# Designing a minibinder against a rubrerythrin-domain protein

A phenylalanine in a surface loop is the only aromatic residue at this site, which also takes in the target's N-terminal tail. The target is a rubrerythrin diiron-binding domain-containing protein from unclassified Gammaproteobacteria, and the binder is a helical protein of 84 residues.

Target sequence: MQKIPSYVQSLNNLANAELGGQQLFEKWAEKTSNIKLRDVLRFVAVREAEHSWAFRKRLEELGFCMETSPNPAVKKLKRLMASRATDEEKFQAFGIGVKSKSPDGPDGLLRLLADTSIDPQTGSLLGRFICEERDSGRRLVKAYRALKREQNRKKK

Starting binder: GAEEFSRRIDEVRAALDAAGSEPSNDENRERLIQAYQRLANQAGRLLYSLRGLPVTPEQQEDFARRIKAIRDKSWQKIQELQAL

A model of the two together, with the target as the first chain:
Amino acid sequence: MQKIPSYVQSLNNLANAELGGQQLFEKWAEKTSNIKLRDVLRFVAVREAEHSWAFRKRLEELGFCMETSPNPAVKKLKRLMASRATDEEKFQAFGIGVKSKSPDGPDGLLRLLADTSIDPQTGSLLGRFICEERDSGRRLVKAYRALKREQNRKKK
Amino acid sequence: GAEEFSRRIDEVRAALDAAGSEPSNDENRERLIQAYQRLANQAGRLLYSLRGLPVTPEQQEDFARRIKAIRDKSWQKIQELQAL
């Protein structure tokens, strides 16, 4: 008897998370006056959109559809991104620029990838997603550091 | 058995028809989208259960056709509501 893949709910959660990320970075990019930061935010937003689409398509291939899931924390963050808050405050909302850079222990995405029931096509998506998410994080940190250097230069 | 499975299909179809009788508006659009998403996924789960069901080939074809109709209609409704 064929069973529903154990990771279907995880794929749905990832598709929703990536869609939320796309929307957050798009709203932030619309508000910032920092041209270099806006370019980074737009690049990351496009990547988030592609990831959400890829996971949605994989769900459909497995016989399901994405169930959208309202998230009050994401809604609150979207309002912050669309607000007059400074770029530094928005970075802090993502945990960039605060001392609480915590390694979350084992990477949840890597743990999912280690699930031996995952088919190769889904595993390929997870592998790419992990790499691209880490690259996006590096780009955002670099943008934050550039913002701080620019602010310090202008103050002098 | 086959009768119980057929009844489960009919129950999901009835829920689809009930959702379709609600006029959509700005206040219920998101709730209706979520309802159709859940119905599509109920149909998906039924297709997996059907693979292991000991029924005749004719029953297999009939059940699959009925379940896929529910899924396809649910998906059509999602697209329509998202275009508003």

The binder's second helix lies across the tail and the loop around target Phe64. All structures and binding effects here, however plausible, are computed predictions rather than measurements. Each mutant is compared with the parent sequence, the best design so far, and every mutation is in the binder.

## Arginine 38 to histidine

Arg38 only grazes target Glu67. The mutant is a poorer predicted binder. Histidine gains a hydrogen bond to Glu67, but this may not make up for losing a positive charge near that acid.

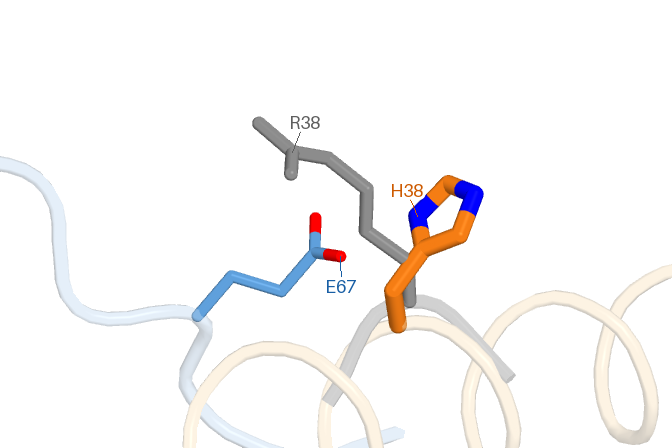
Arginine 38 to histidine beside target Glu67, with the old side chain gray, the new one orange and target residues blue. In every panel, a dashed line is a polar contact in that particular model; a bond that most other predictions lack is treated as absent in the text.

## Asparagine 41 to glutamate, tyrosine 48 to isoleucine

Asn41 packs against target Phe64 and Glu67, hydrogen-bonding to Glu67 and the Cys65 backbone. Tyr48 contacts target Lys3, Ile4, Pro5 and Phe64 and bonds to the Leu62 backbone. This mutant is expected to be a far weaker binder, with no reliable pose. Glutamate may repel Glu67, and isoleucine lacks tyrosine's reach and hydroxyl.

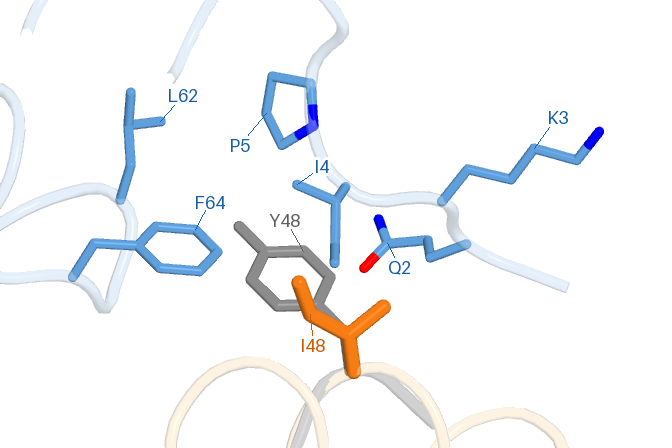
Tyrosine 48 to isoleucine, overlaid on the parent pose near target Ile4, Pro5 and Phe64.

## Glutamine 37 to arginine, tyrosine 48 to glutamine

Gln37 rests on target Cys65, Glu67 and Thr68, hydrogen-bonding to Thr68 and the backbone of Met66 and Thr68. Tyr48 bridges tail and loop. The pair makes a much poorer predicted binder. Its placement is uncertain, and either mutation could be responsible.

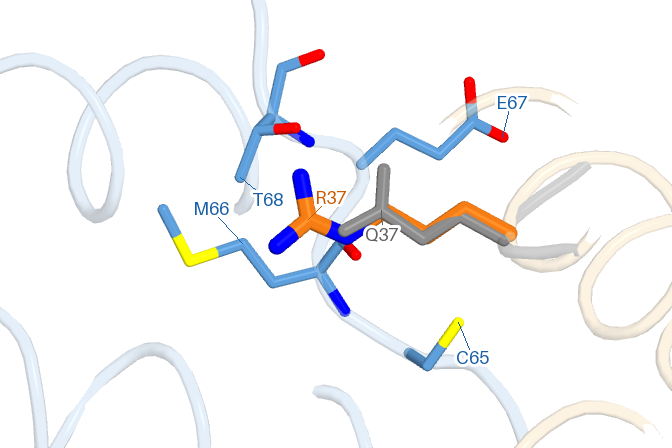
Glutamine 37 to arginine, overlaid on the parent pose near target Cys65 to Thr68.

## Arginine 45 to glutamate

Arg45 lies against target Ile4. The mutant is expected to be a much weaker binder. Glutamate still touches Ile4, and binder Asn41 gains contact with target Cys65, but binder Tyr48 and Arg51 lose their hydrogen bonds. The charge reversal may shift the helix.

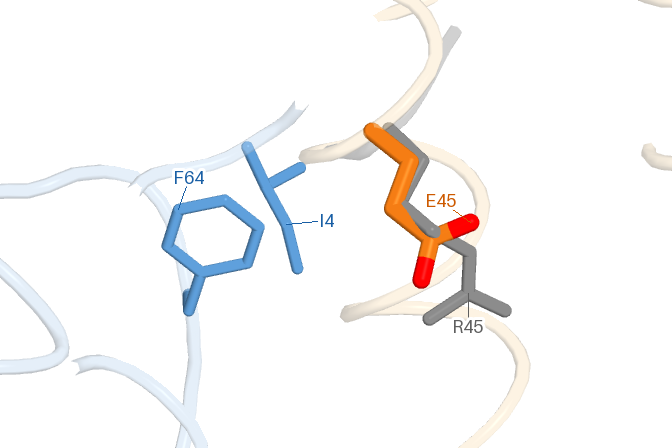
Arginine 45 to glutamate beside target Ile4 and Phe64.

## Glutamine 37 to methionine

Gln37 hydrogen-bonds along the target loop. Changing it alone gives a far poorer predicted binder that cannot be placed with confidence. Methionine is similar in size but has no amide, suggesting that those bonds matter more than bulk.

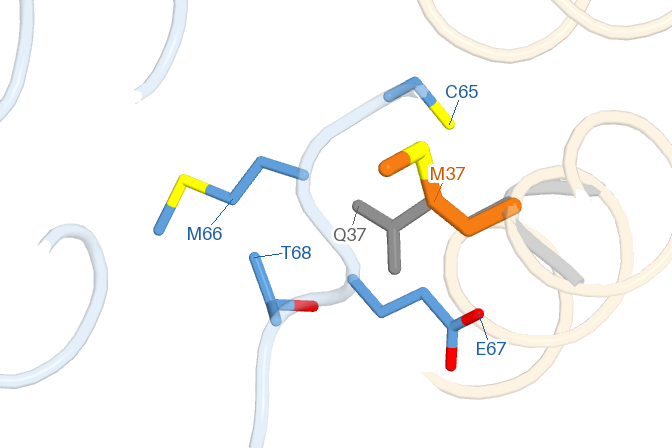
Glutamine 37 to methionine, overlaid on the parent pose near target Cys65 to Thr68.

## Asparagine 41 to glycine

Asn41 links target Cys65 and Glu67. With glycine, the design is expected to be a far weaker binder and has no dependable pose. Losing the side chain removes its hydrogen bonds and may also loosen the helix.

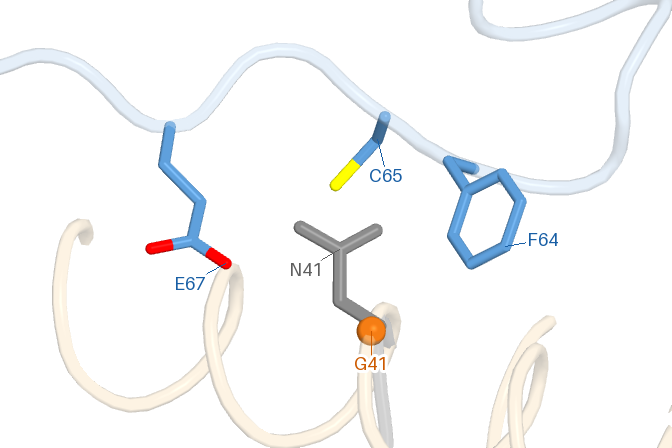
Asparagine 41 to glycine, overlaid on the parent pose near target Phe64, Cys65 and Glu67.

## Arginine 45 to glutamate, tyrosine 48 to glutamine

Both original residues touch target Ile4. The result is a much poorer predicted binder, with no trustworthy pose. Glutamate 45 is already costly alone, so this says little about glutamine 48.

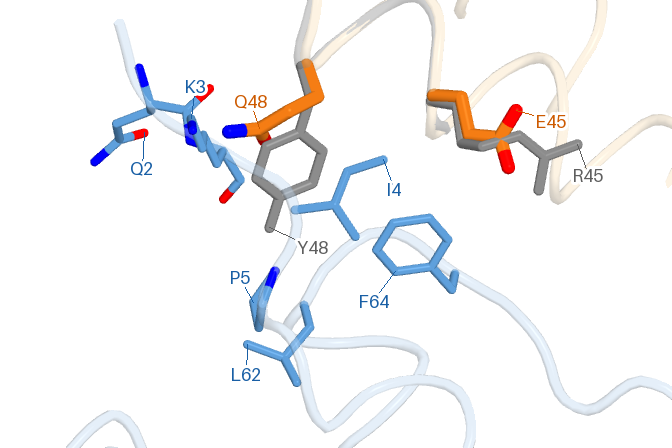
Arginine 45 to glutamate and tyrosine 48 to glutamine, overlaid on the parent pose near target Ile4 and Phe64.

## Asparagine 41 to histidine, arginine 45 to lysine

Asn41 bonds to the target loop, while Arg45 meets the tail. This mutant is expected to be a much weaker binder, and its position is unresolved. Lysine preserves the charge, making the bulkier histidine the likelier cause, though neither is tested alone.

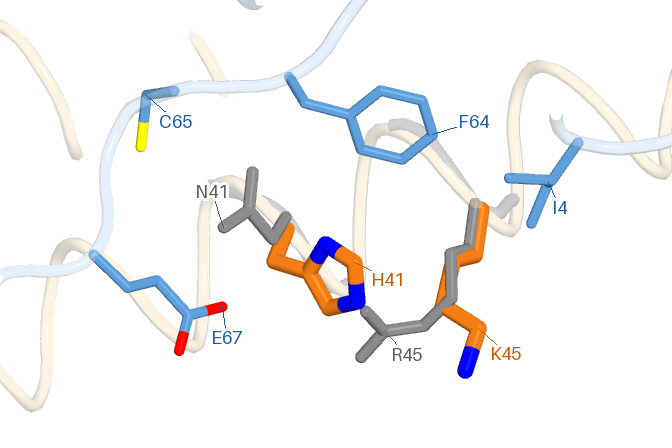
Asparagine 41 to histidine and arginine 45 to lysine, overlaid on the parent pose near target Ile4, Phe64 and Glu67.

## Arginine 51 to aspartate

Arg51 touches and hydrogen-bonds to target Gln2. The mutant is a better predicted binder and becomes the parent sequence. Aspartate bonds to the Gln2 backbone, and binder Tyr48 now also contacts Gln2. A negative charge probably suits a tail carrying Lys3 and the free amino terminus.

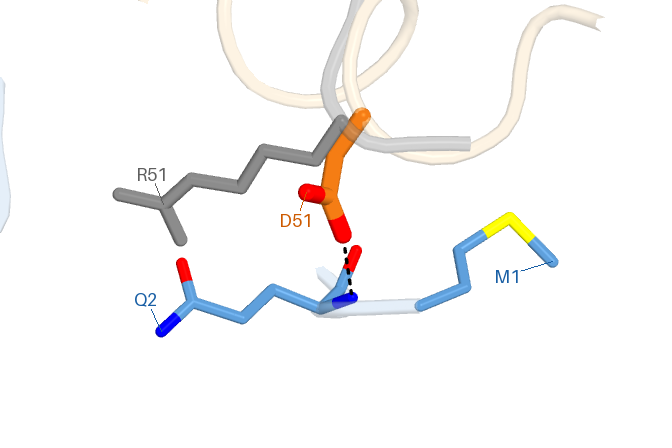
Arginine 51 to aspartate beside target Met1 and Gln2.

## Glutamine 37 to histidine, tryptophan 75 to glutamate

Gln37 bonds to target Met66 and Thr68, while Trp75, on the third helix, brushes target Glu60. Together the mutations give a far poorer predicted binder with an unreliable pose. Histidine may miss the amide's bonds, and glutamate may repel Glu60.

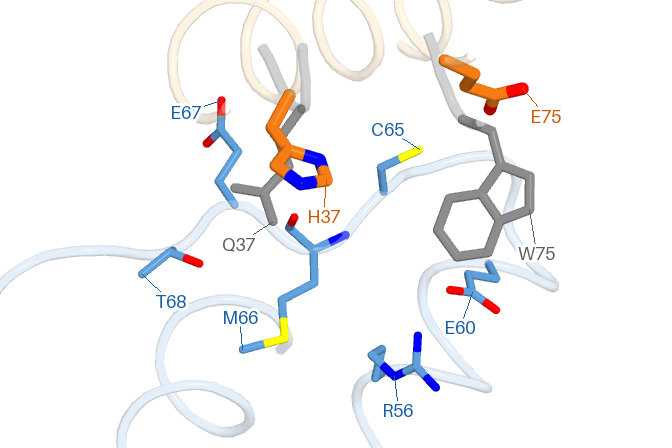
Glutamine 37 to histidine and tryptophan 75 to glutamate near target Glu60, Met66 and Thr68.

## Arginine 71 to asparagine

Arg71, also on the third helix, makes only glancing contact with target Gly63. The mutant is expected to be a far weaker binder, with no convincing placement. So faint a contact does not explain this, though length or positive charge may matter.

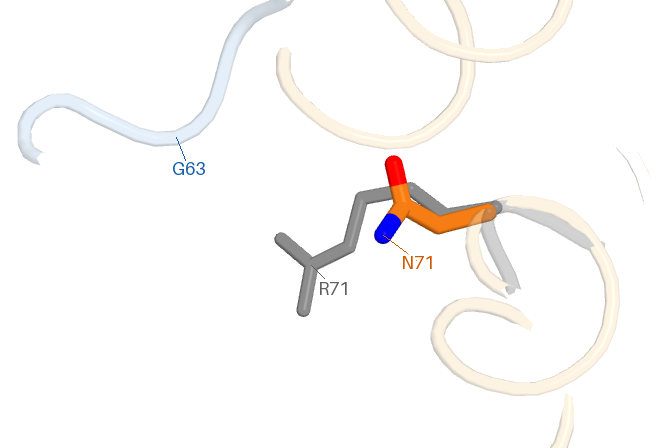
Arginine 71 to asparagine, overlaid on the parent pose near target Gly63.

## Asparagine 41 to alanine, aspartate 51 to asparagine

Asn41 bonds to target Cys65 and Glu67, and Asp51 to the target's Gln2 backbone. This is a much poorer predicted binder, lacking a clear pose. Alanine, like glycine, discards the amide at 41, which could be enough, so the effect of neutralizing 51 is unknown.

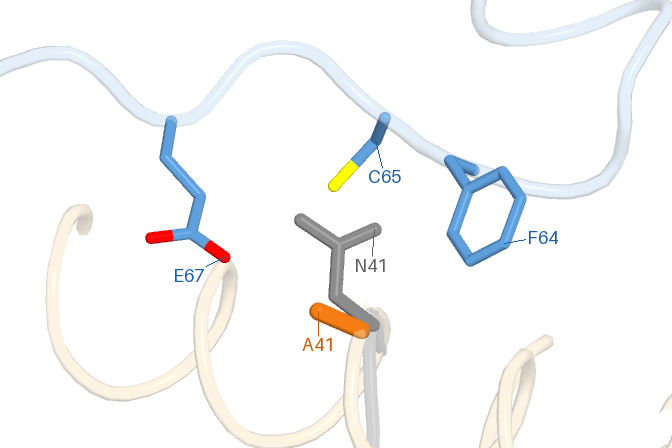
Asparagine 41 to alanine, overlaid on the parent pose near target Phe64, Cys65 and Glu67.

## Glycine 44 to alanine, arginine 71 to lysine

Gly44 skims target Gly63 and Phe64, and Arg71 scarcely reaches Gly63. The mutant is expected to be a stronger binder, and both mutations join Asp51 in the parent sequence. Alanine packs against Phe64 and may steady the helix, while lysine stays positive and bonds to the Gly63 backbone. Their contributions cannot be separated.

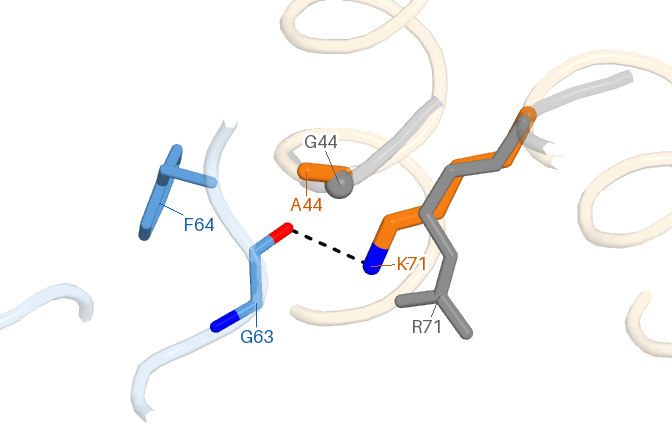
Glycine 44 to alanine and arginine 71 to lysine beside target Gly63 and Phe64.

## Glycine 52 to asparagine

Gly52 just brushes target Met1. The mutant is about as good a predicted binder as the parent sequence, which is retained. Asparagine grazes target Met1 and Gln2, and binder Asp51 loses its backbone bond, suggesting some tolerance at this edge.

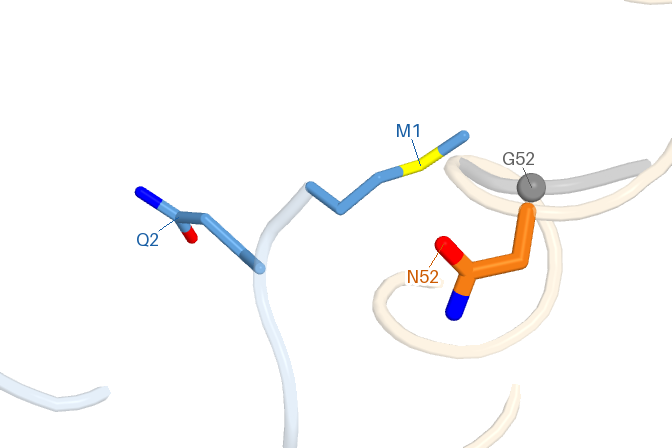
Glycine 52 to asparagine beside target Met1 and Gln2.

## Tyrosine 48 to leucine

Tyr48 contacts target Gln2 through Pro5 and Phe64, and bonds to the Leu62 backbone. Leucine makes a far poorer predicted binder. It keeps only the Phe64 contact, and binder Asp51 loses its bond. Hydrophobicity alone seems insufficient to join tail and loop.

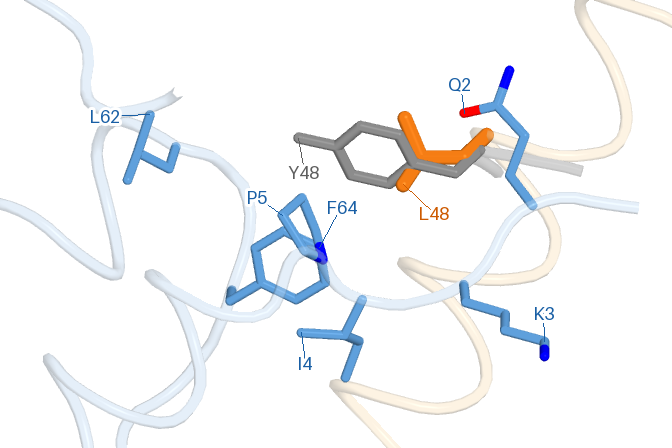
Tyrosine 48 to leucine among target Gln2 to Pro5, Leu62 and Phe64.

## Glutamine 34 to phenylalanine, tyrosine 48 to histidine

Gln34 lightly touches target Thr68 and Pro70, while Tyr48 spans tail and loop. This mutant is expected to be a much weaker binder. Phenylalanine packs against target Glu67, Ser69 and Pro70, but histidine retains only Ile4 and Phe64, and binder Asp51's bond disappears. The smaller ring at 48 is the likelier cause, though it is not isolated.

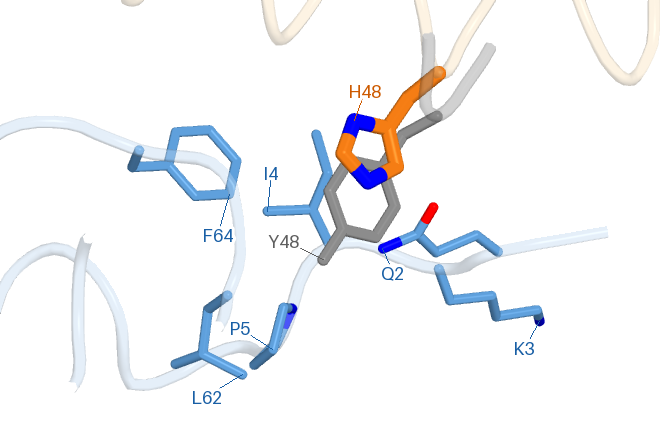
Tyrosine 48 to histidine among target Gln2 to Pro5, Leu62 and Phe64.

## Aspartate 51 to glutamate

Asp51 bonds to the backbone of target Gln2. Glutamate gives a comparable predicted binder, so the parent sequence stays. The longer side chain only grazes Gln2, suggesting that charge matters more than that particular bond.

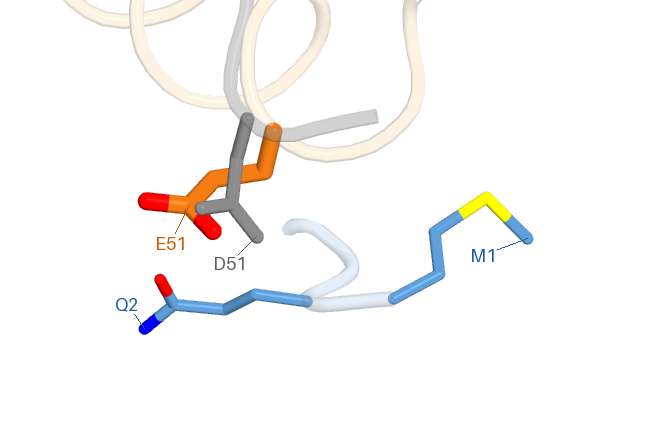
Aspartate 51 to glutamate beside target Met1 and Gln2.

## Glutamine 37 to glutamate, lysine 71 to glutamate

Gln37 bonds to target Met66 and Thr68, and Lys71 to the target's Gly63 backbone. The mutant is a far poorer predicted binder without a credible pose. Both mutations remove hydrogen-bond donors and add negative charge near a loop that already carries Glu67, so either may contribute.

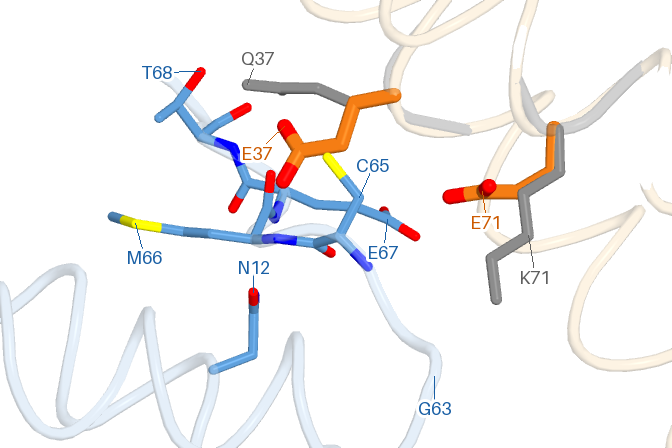
Glutamine 37 and lysine 71 to glutamate, overlaid on the parent pose near target Gly63 and Cys65 to Thr68.

## The best design and what the target wants

The best design carries glycine 44 to alanine, arginine 51 to aspartate and arginine 71 to lysine. It has a confidently modelled interface and is expected to be a stronger binder than the starting design.

Final binder: GAEEFSRRIDEVRAALDAAGSEPSNDENRERLIQAYQRLANQAARLLYSLDGLPVTPEQQEDFARRIKAIKDKSWQKIQELQAL

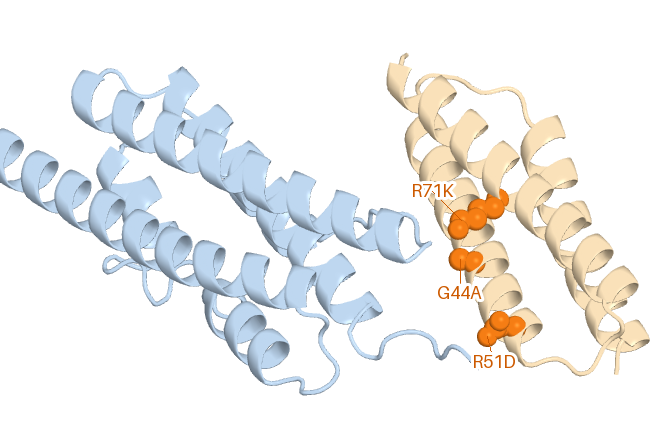
The final complex, with the target pale blue, the binder pale orange and the changed side chains as orange spheres.

The predictions favor amides at binder positions 37 and 41, where glutamine and asparagine hydrogen-bond along the target's Cys65 to Thr68 stretch. They favor tyrosine at 48, long enough to join the target's tail to Phe64 and bond to the Leu62 backbone. Around these, they prefer an acid at 51 near the target's amino terminus, arginine at 38 and 45, and the pairing of alanine 44 against target Phe64 with lysine 71 at target Gly63.

They argue against removing either amide, shrinking Tyr48, reversing the charge at 45 or putting a short, neutral side chain at 71. Acids facing the target loop also fare poorly, though only in combination with other mutations.